Mutating a minibinder against a bacterial nucleotidyltransferase

Target nucleotidyltransferase: MRRDARAYLWDIQQAADAIMRFLDGFDPTTFAENELVYSAVERKFEIIGEALGQLAKVDPDLALRVPDMRDIIAFRNVLIHGYAGIEHRRVWDIAQSALPGLRTVVAELLGDLGR

Starting binder: GRSMRELMRELLAGHPVARRIVEIHDRHRDDPERFGRLALAYLRDLHRSGEPDEDLRAAAIAVAYLLGYDDPEAQEAYIRRVERELAR

A model of the two together, with the target as the first chain:
């Protein structure tokens, strides 16, 4: 149980950190024009949402501490169902909104569990 | 800054058919059962008018989000239920 939760949090952290690296040097306009980059970012958000969903199943109290948990999972659902006409600028805005709190809390939770 | 919830609503409202679902939800924020009934009625009307399955699915995704179906299994179950009801 705790080993599974730690693995899901680790997956979230790695994916969130990767998005930060992928976004470096871009702005919303250049991001939305670069299919390779926005596809990579979107795939990482799918991984994050899936791992959060799994975390919520094995440790719901821990998952509820993740800010915007419900909306991050819902964003994954939009991405995997092939939502027609996604404006990739919106993906940029979601990344800017979600990533700072997600990364901070996930790092805190991993630290707590590693003790 | 705009909340993650506002950004999700804006993302969904980027699709013209789903935008209508978001508008229905705005008018019935305090009554999720009424929102659900009106949204399903709207989807039924779209289906009868020949809207493509892709557009109906976008709207169903928006309904599932706004009702609070935020895990993959619950959302998928809702979408399948809507598709079955529309096929009648």

All structures and binding effects described here are predicted by computation, and none is measured.

Q: With the starting binder as the reference, what comes of histidine in place of Met4, tyrosine in place of Glu10, tryptophan in place of Ala18 and leucine in place of Gln75?

A: Predicted binding is much weaker. In the binder's first helix, His4 hydrogen-bonds to target Asp68 but loses target Ile94, and Tyr10 gives up a salt bridge to target Arg90. Leu75 cannot keep the hydrogen bond to target Asn77. Trp18 gains contacts around target Val78, but the whole binder shifts, making blame hard to assign.

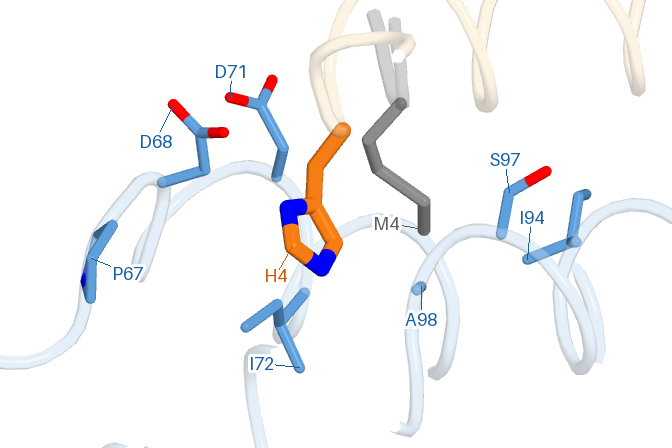
Histidine in place of Met4 near target Asp68, Ile72 and Ile94, with the old side chain gray, the new one orange and target residues blue. These views use one predicted model apiece and draw its polar contacts as dashes; a bond that most other predictions lack is treated as absent in the text.

Q: What about arginine in place of both Met4 and Ile79?

A: Predicted binding is greatly reduced, and the mutant has no reliably modelled position on the target. Met4 normally lies against target Ile72, Ile94 and Ala98, which may tolerate a charge poorly. Ile79 only grazes target His81.

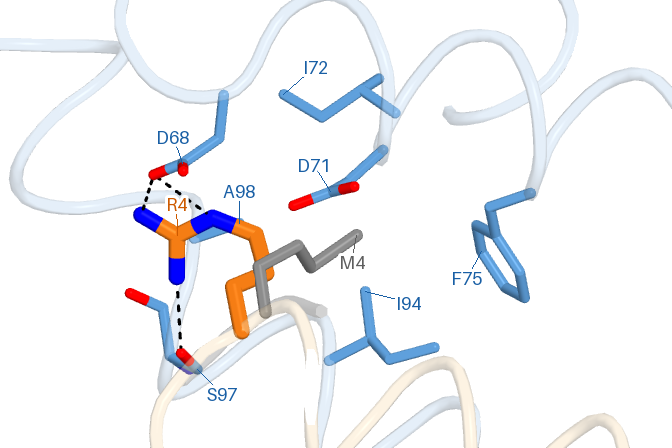
Arginine in place of Met4, with target Ile72, Ile94 and Ala98.

Q: How does the binder fare with phenylalanine in place of Arg2 and proline in place of Arg57?

A: The pair is computed to be unfavorable. Phe2 trades a salt bridge with target Asp93 for a backbone hydrogen bond to target Ser97. Pro57 still meets target His81, but proline may strain the binder's fourth helix.

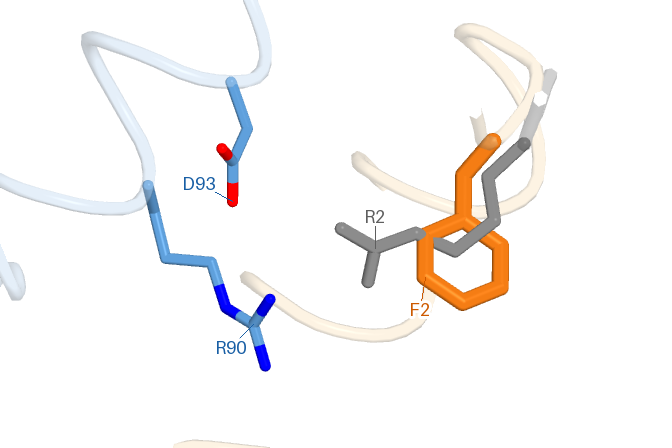
Phenylalanine in place of Arg2, with target Arg90 and Asp93.

Q: What happens with methionine in place of His15 and valine in place of Ala58?

A: Predicted binding is stronger, and this mutant becomes the reference. Loop residue His15 lay against target Tyr83 and Ala84, whereas Met15 reaches target Val78, Gly82, Gly85 and Ile86. Position 58 switches from target Tyr83 to His81. A flexible, nonpolar chain plausibly suits the exposed surface around the glycines, though either mutation could supply the gain.

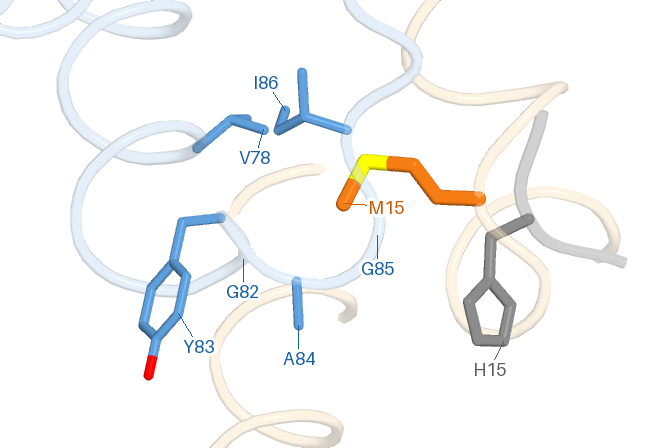
Methionine in place of His15, with target Val78, Gly82, Gly85 and Ile86.

Q: What follows from methionine in place of Arg2, alanine in place of Leu7, threonine in place of Asp71 and alanine in place of Pro72?

A: Predicted binding is improved, so the reference now carries these mutations too. Met2 rests on target Asp93, giving up that salt bridge but perhaps relieving repulsion from target Arg90. Ala7 keeps leucine's contacts with target Asp93 and Ile94. Thr71 skims target Ile73, Ala72 stays against it, and binder Glu73 regains a salt bridge to target Lys57. No single mutation can be credited.

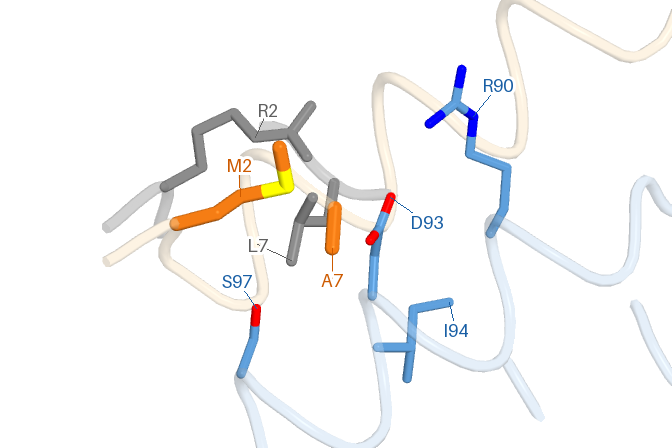
Alanine in place of Leu7 and methionine in place of Arg2, with target Arg90, Asp93, Ile94 and Ser97.

Q: What is the effect of tryptophan in place of Arg5, aspartate in place of Ala7, threonine in place of Ile61 and asparagine in place of Ala72?

A: Together they are predicted to be very harmful. Trp5 forfeits the salt bridge to target Asp71, and Asp7 brings a probably repulsive charge beside target Asp93. Thr61 loses target His81. Asn72 keeps target Ile73, but the neighboring salt bridge from binder Glu73 disappears.

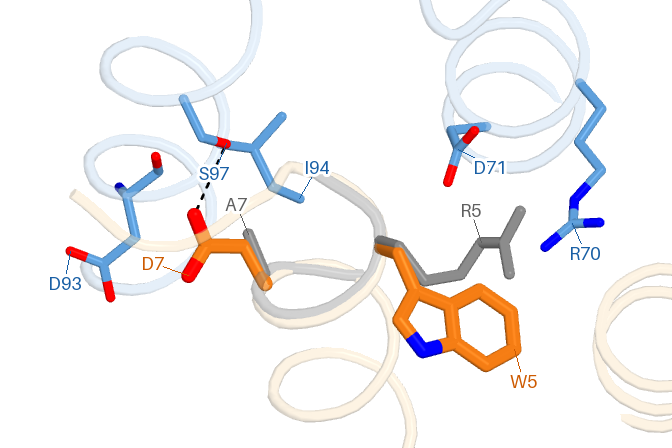
Aspartate in place of Ala7 and tryptophan in place of Arg5, with target Arg70, Asp71 and Asp93.

Q: What do alanine in place of Arg57 and phenylalanine in place of Tyr65 do?

A: Predicted binding is far weaker. Ala57 still contacts target His81. Phe65, in the fourth helix, stays against target Asp71 and Ala74 but loses tyrosine's hydrogen bonds to target Asp71 and Arg70. The missing hydroxyl is a likely cause, although the alanine may contribute.

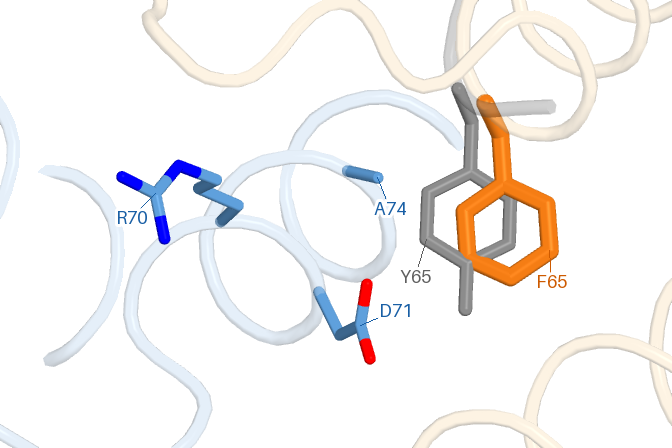
Phenylalanine in place of Tyr65, with target Arg70, Asp71 and Ala74.

Q: How about arginine in place of Glu54 and leucine in place of Tyr69?

A: Predicted binding is essentially unchanged, and the reference stays. Before and after, position 54 only brushes the region of target His81, and position 69 only brushes target Arg70. Such marginal contact may explain the tolerance.

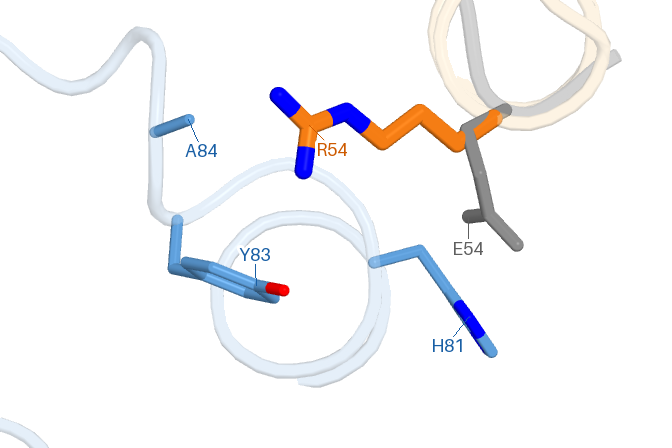
Arginine in place of Glu54, with target His81, Tyr83 and Ala84.

Q: What results from alanine in place of Gly68 and glutamate in place of Asp70?

A: These loop mutations are computed to be unfavorable. Ala68, like glycine, hardly meets target Arg70. The longer Glu70 forms a salt bridge with that arginine, but binder Glu73 loses its own with target Lys57. Replacing glycine may also restrict the loop.

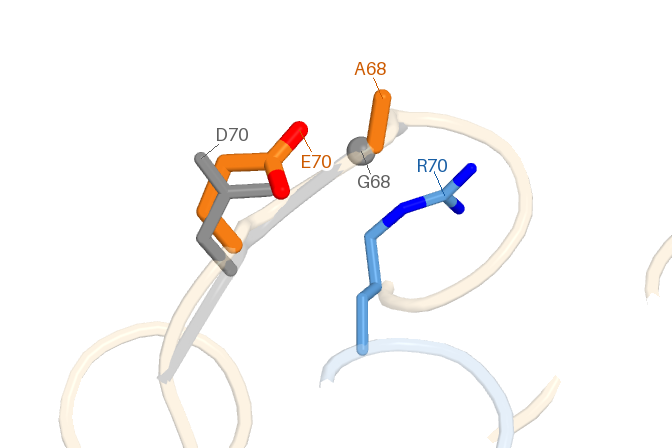
Glutamate in place of Asp70 and alanine in place of Gly68, with target Arg70.

Q: What happens with aspartate in place of Ser3 and glutamate in place of Gln75?

A: Predicted binding is reduced. Position 3 remains at the fringe of target Ser97. In the fifth helix, Gln75 hydrogen-bonds to the backbone of target Arg70, and Glu75 does not, probably because it lacks the amide donor. Binder Glu73 also loses target Lys57.

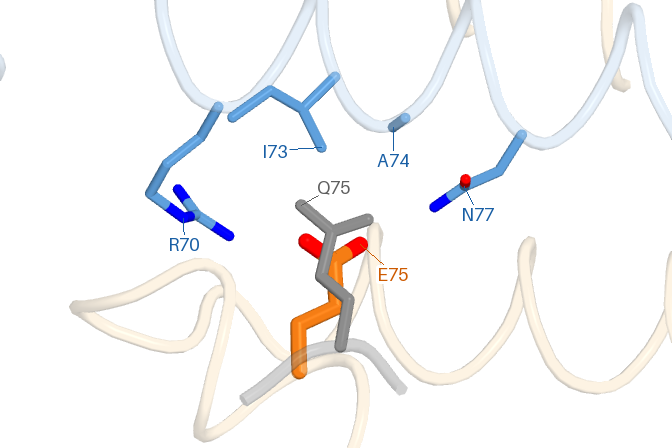
Glutamate in place of Gln75, with target Arg70 and Ala74.

Q: What comes of valine in place of Ala7, lysine in place of Met15, leucine in place of Tyr69 and alanine in place of Glu73?

A: The combination is computed to be strongly unfavorable. Lys15 hydrogen-bonds to the backbone of target Gly82 and Ala84 but leaves target Val78 and Gly85. Ala73 removes the salt bridge to target Lys57. Val7 and Leu69 keep their predecessors' contacts, so the losses at 15 and 73 are likelier causes.

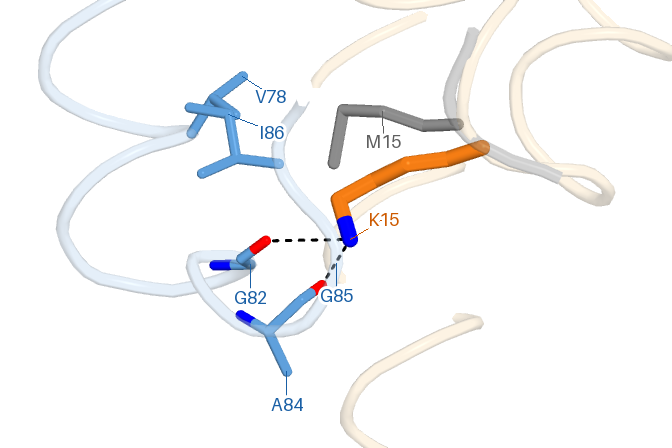
Lysine in place of Met15, with target Val78, Gly82, Ala84 and Gly85.

Q: How does a mutant fare with tyrosine in place of Ser3, valine in place of Leu11, alanine in place of Val58 and serine in place of Tyr65?

A: Predicted binding is much weaker. Tyr3 stays peripheral, while the other side chains shrink. Val11 no longer reaches target Phe75 or Ile86, Ala58 loses target His81, and Ser65 loses the hydrogen bonds to target Arg70 and Asp71. The interface probably becomes underfilled.

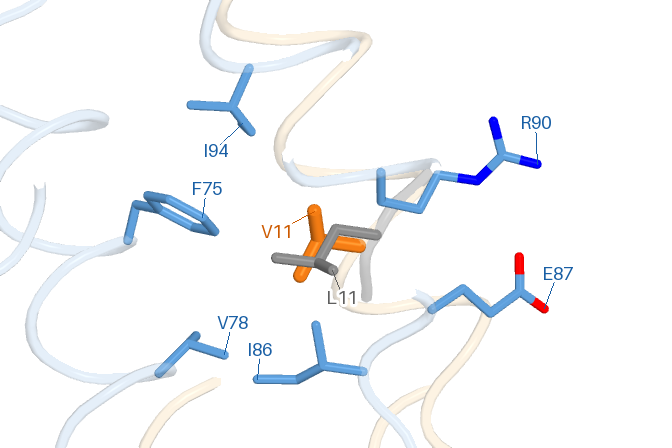
Valine in place of Leu11, with target Phe75, Ile86, Arg90 and Ile94.

Q: What about leucine in place of Ala7 and phenylalanine in place of Tyr78?

A: The pair is predicted to be harmful. Position 78 has no consistent target contact either way. Leu7 touches target Asp93 and Ile94 as alanine does, but binder Leu11 loses target Ile86 and Ile94, suggesting that bulk at 7 displaces its neighbor.

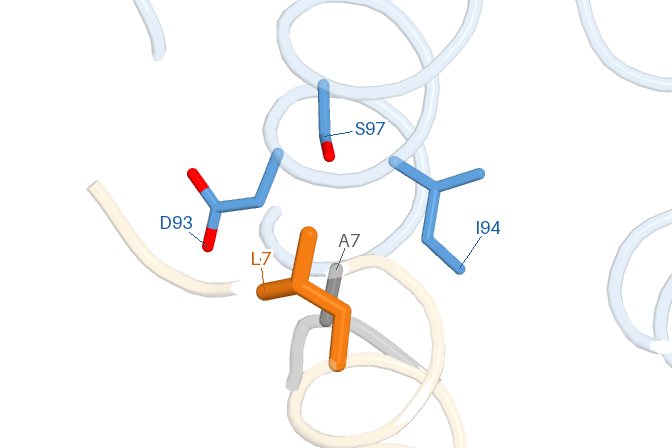
Leucine in place of Ala7, with target Asp93, Ile94 and Ser97.

Q: What do serine in place of Tyr69 and glutamate in place of Asp70 do?

A: Predicted binding is weaker. Both positions only graze target Arg70 before and after, and Glu70 forms no salt bridge here. The contacts do not explain the decline.

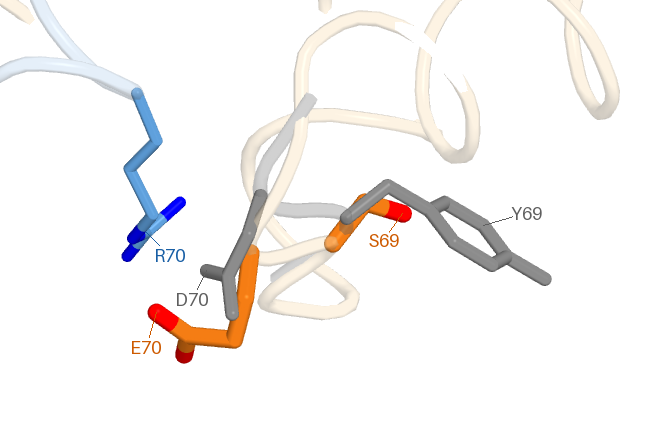
Glutamate in place of Asp70 and serine in place of Tyr69, with target Arg70.

Q: What follows from asparagine in place of Met4 and serine in place of Val58?

A: Predicted binding is sharply reduced. Asn4 hydrogen-bonds to target Asp68, Ser97 and Ala98 but loses target Ile72, while Ser58 leaves target His81. The salt bridges from binder Arg5 and Glu73 also vanish. New polar bonds apparently cannot offset these losses.

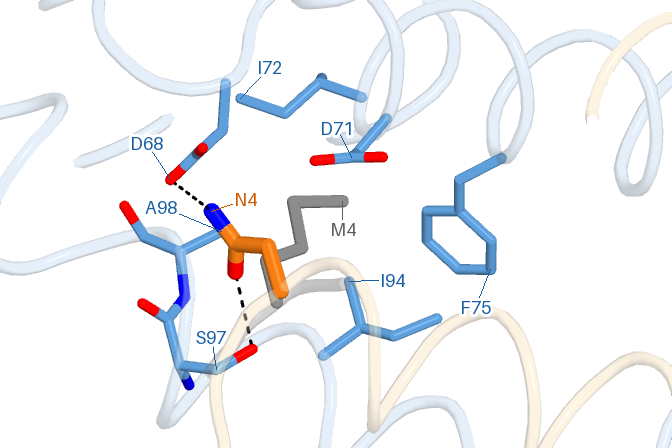
Asparagine in place of Met4, with target Asp68, Ile72, Ser97 and Ala98.

Q: What is the effect of lysine in place of Met8, phenylalanine in place of Met15, isoleucine in place of Tyr69 and proline in place of Asp70?

A: Predicted binding is far weaker, with no dependable placement on the target. Lys8 puts a charge where methionine met target Ala74 and Phe75, Phe15 may be too rigid for its site, and Ile69 and Pro70 could distort their loop. These explanations remain guesses.

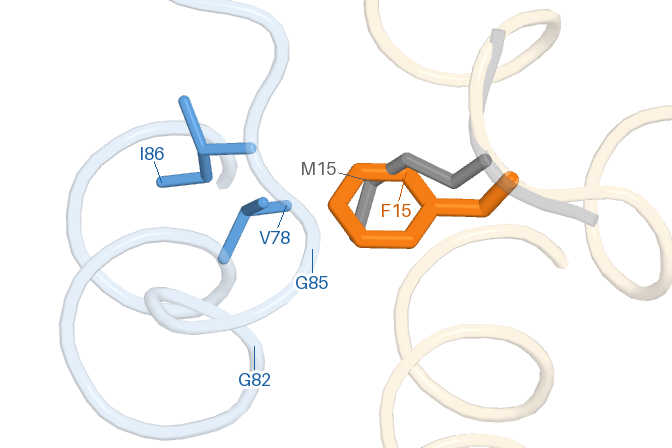
Phenylalanine in place of Met15, with target Val78, Gly82 and Gly85.

The best design overall carries Met2, Ala7, Met15, Val58, Thr71 and Ala72, and its predicted binding is much stronger than the starting binder's.

Final binder: GMSMREAMRELLAGMPVARRIVEIHDRHRDDPERFGRLALAYLRDLHRSGEPDEDLRVAAIAVAYLLGYDTAEAQEAYIRRVERELAR

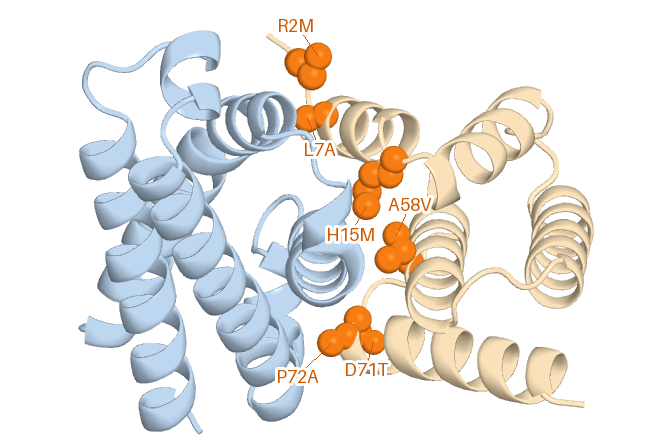
The final complex, with the target pale blue, the binder pale orange and side chains that differ from the start as orange spheres.

Because mutations come in groups, each preference is an inference. The predictions favor nonpolar side chains along the binder's first helix and the following loop: Met4 against target Ile72 and Ala98, Met8 against target Ala74 and Phe75, Leu11 against target Phe75, Ile86 and Ile94, and Met15 against target Val78 and Gly82. They also favor a small residue at binder position 7, and Val58 and Ile61 against target His81.

The favored polar contacts join binder Arg5 and Tyr65 to target Asp71, binder Glu73 to target Lys57, and binder Gln75 to the backbone of target Arg70. The predictions argue against polar or charged replacements at binder positions 4, 8 and 15, an acid beside target Asp93, shrinking Leu11 or Val58, and removing the hydroxyl of Tyr65.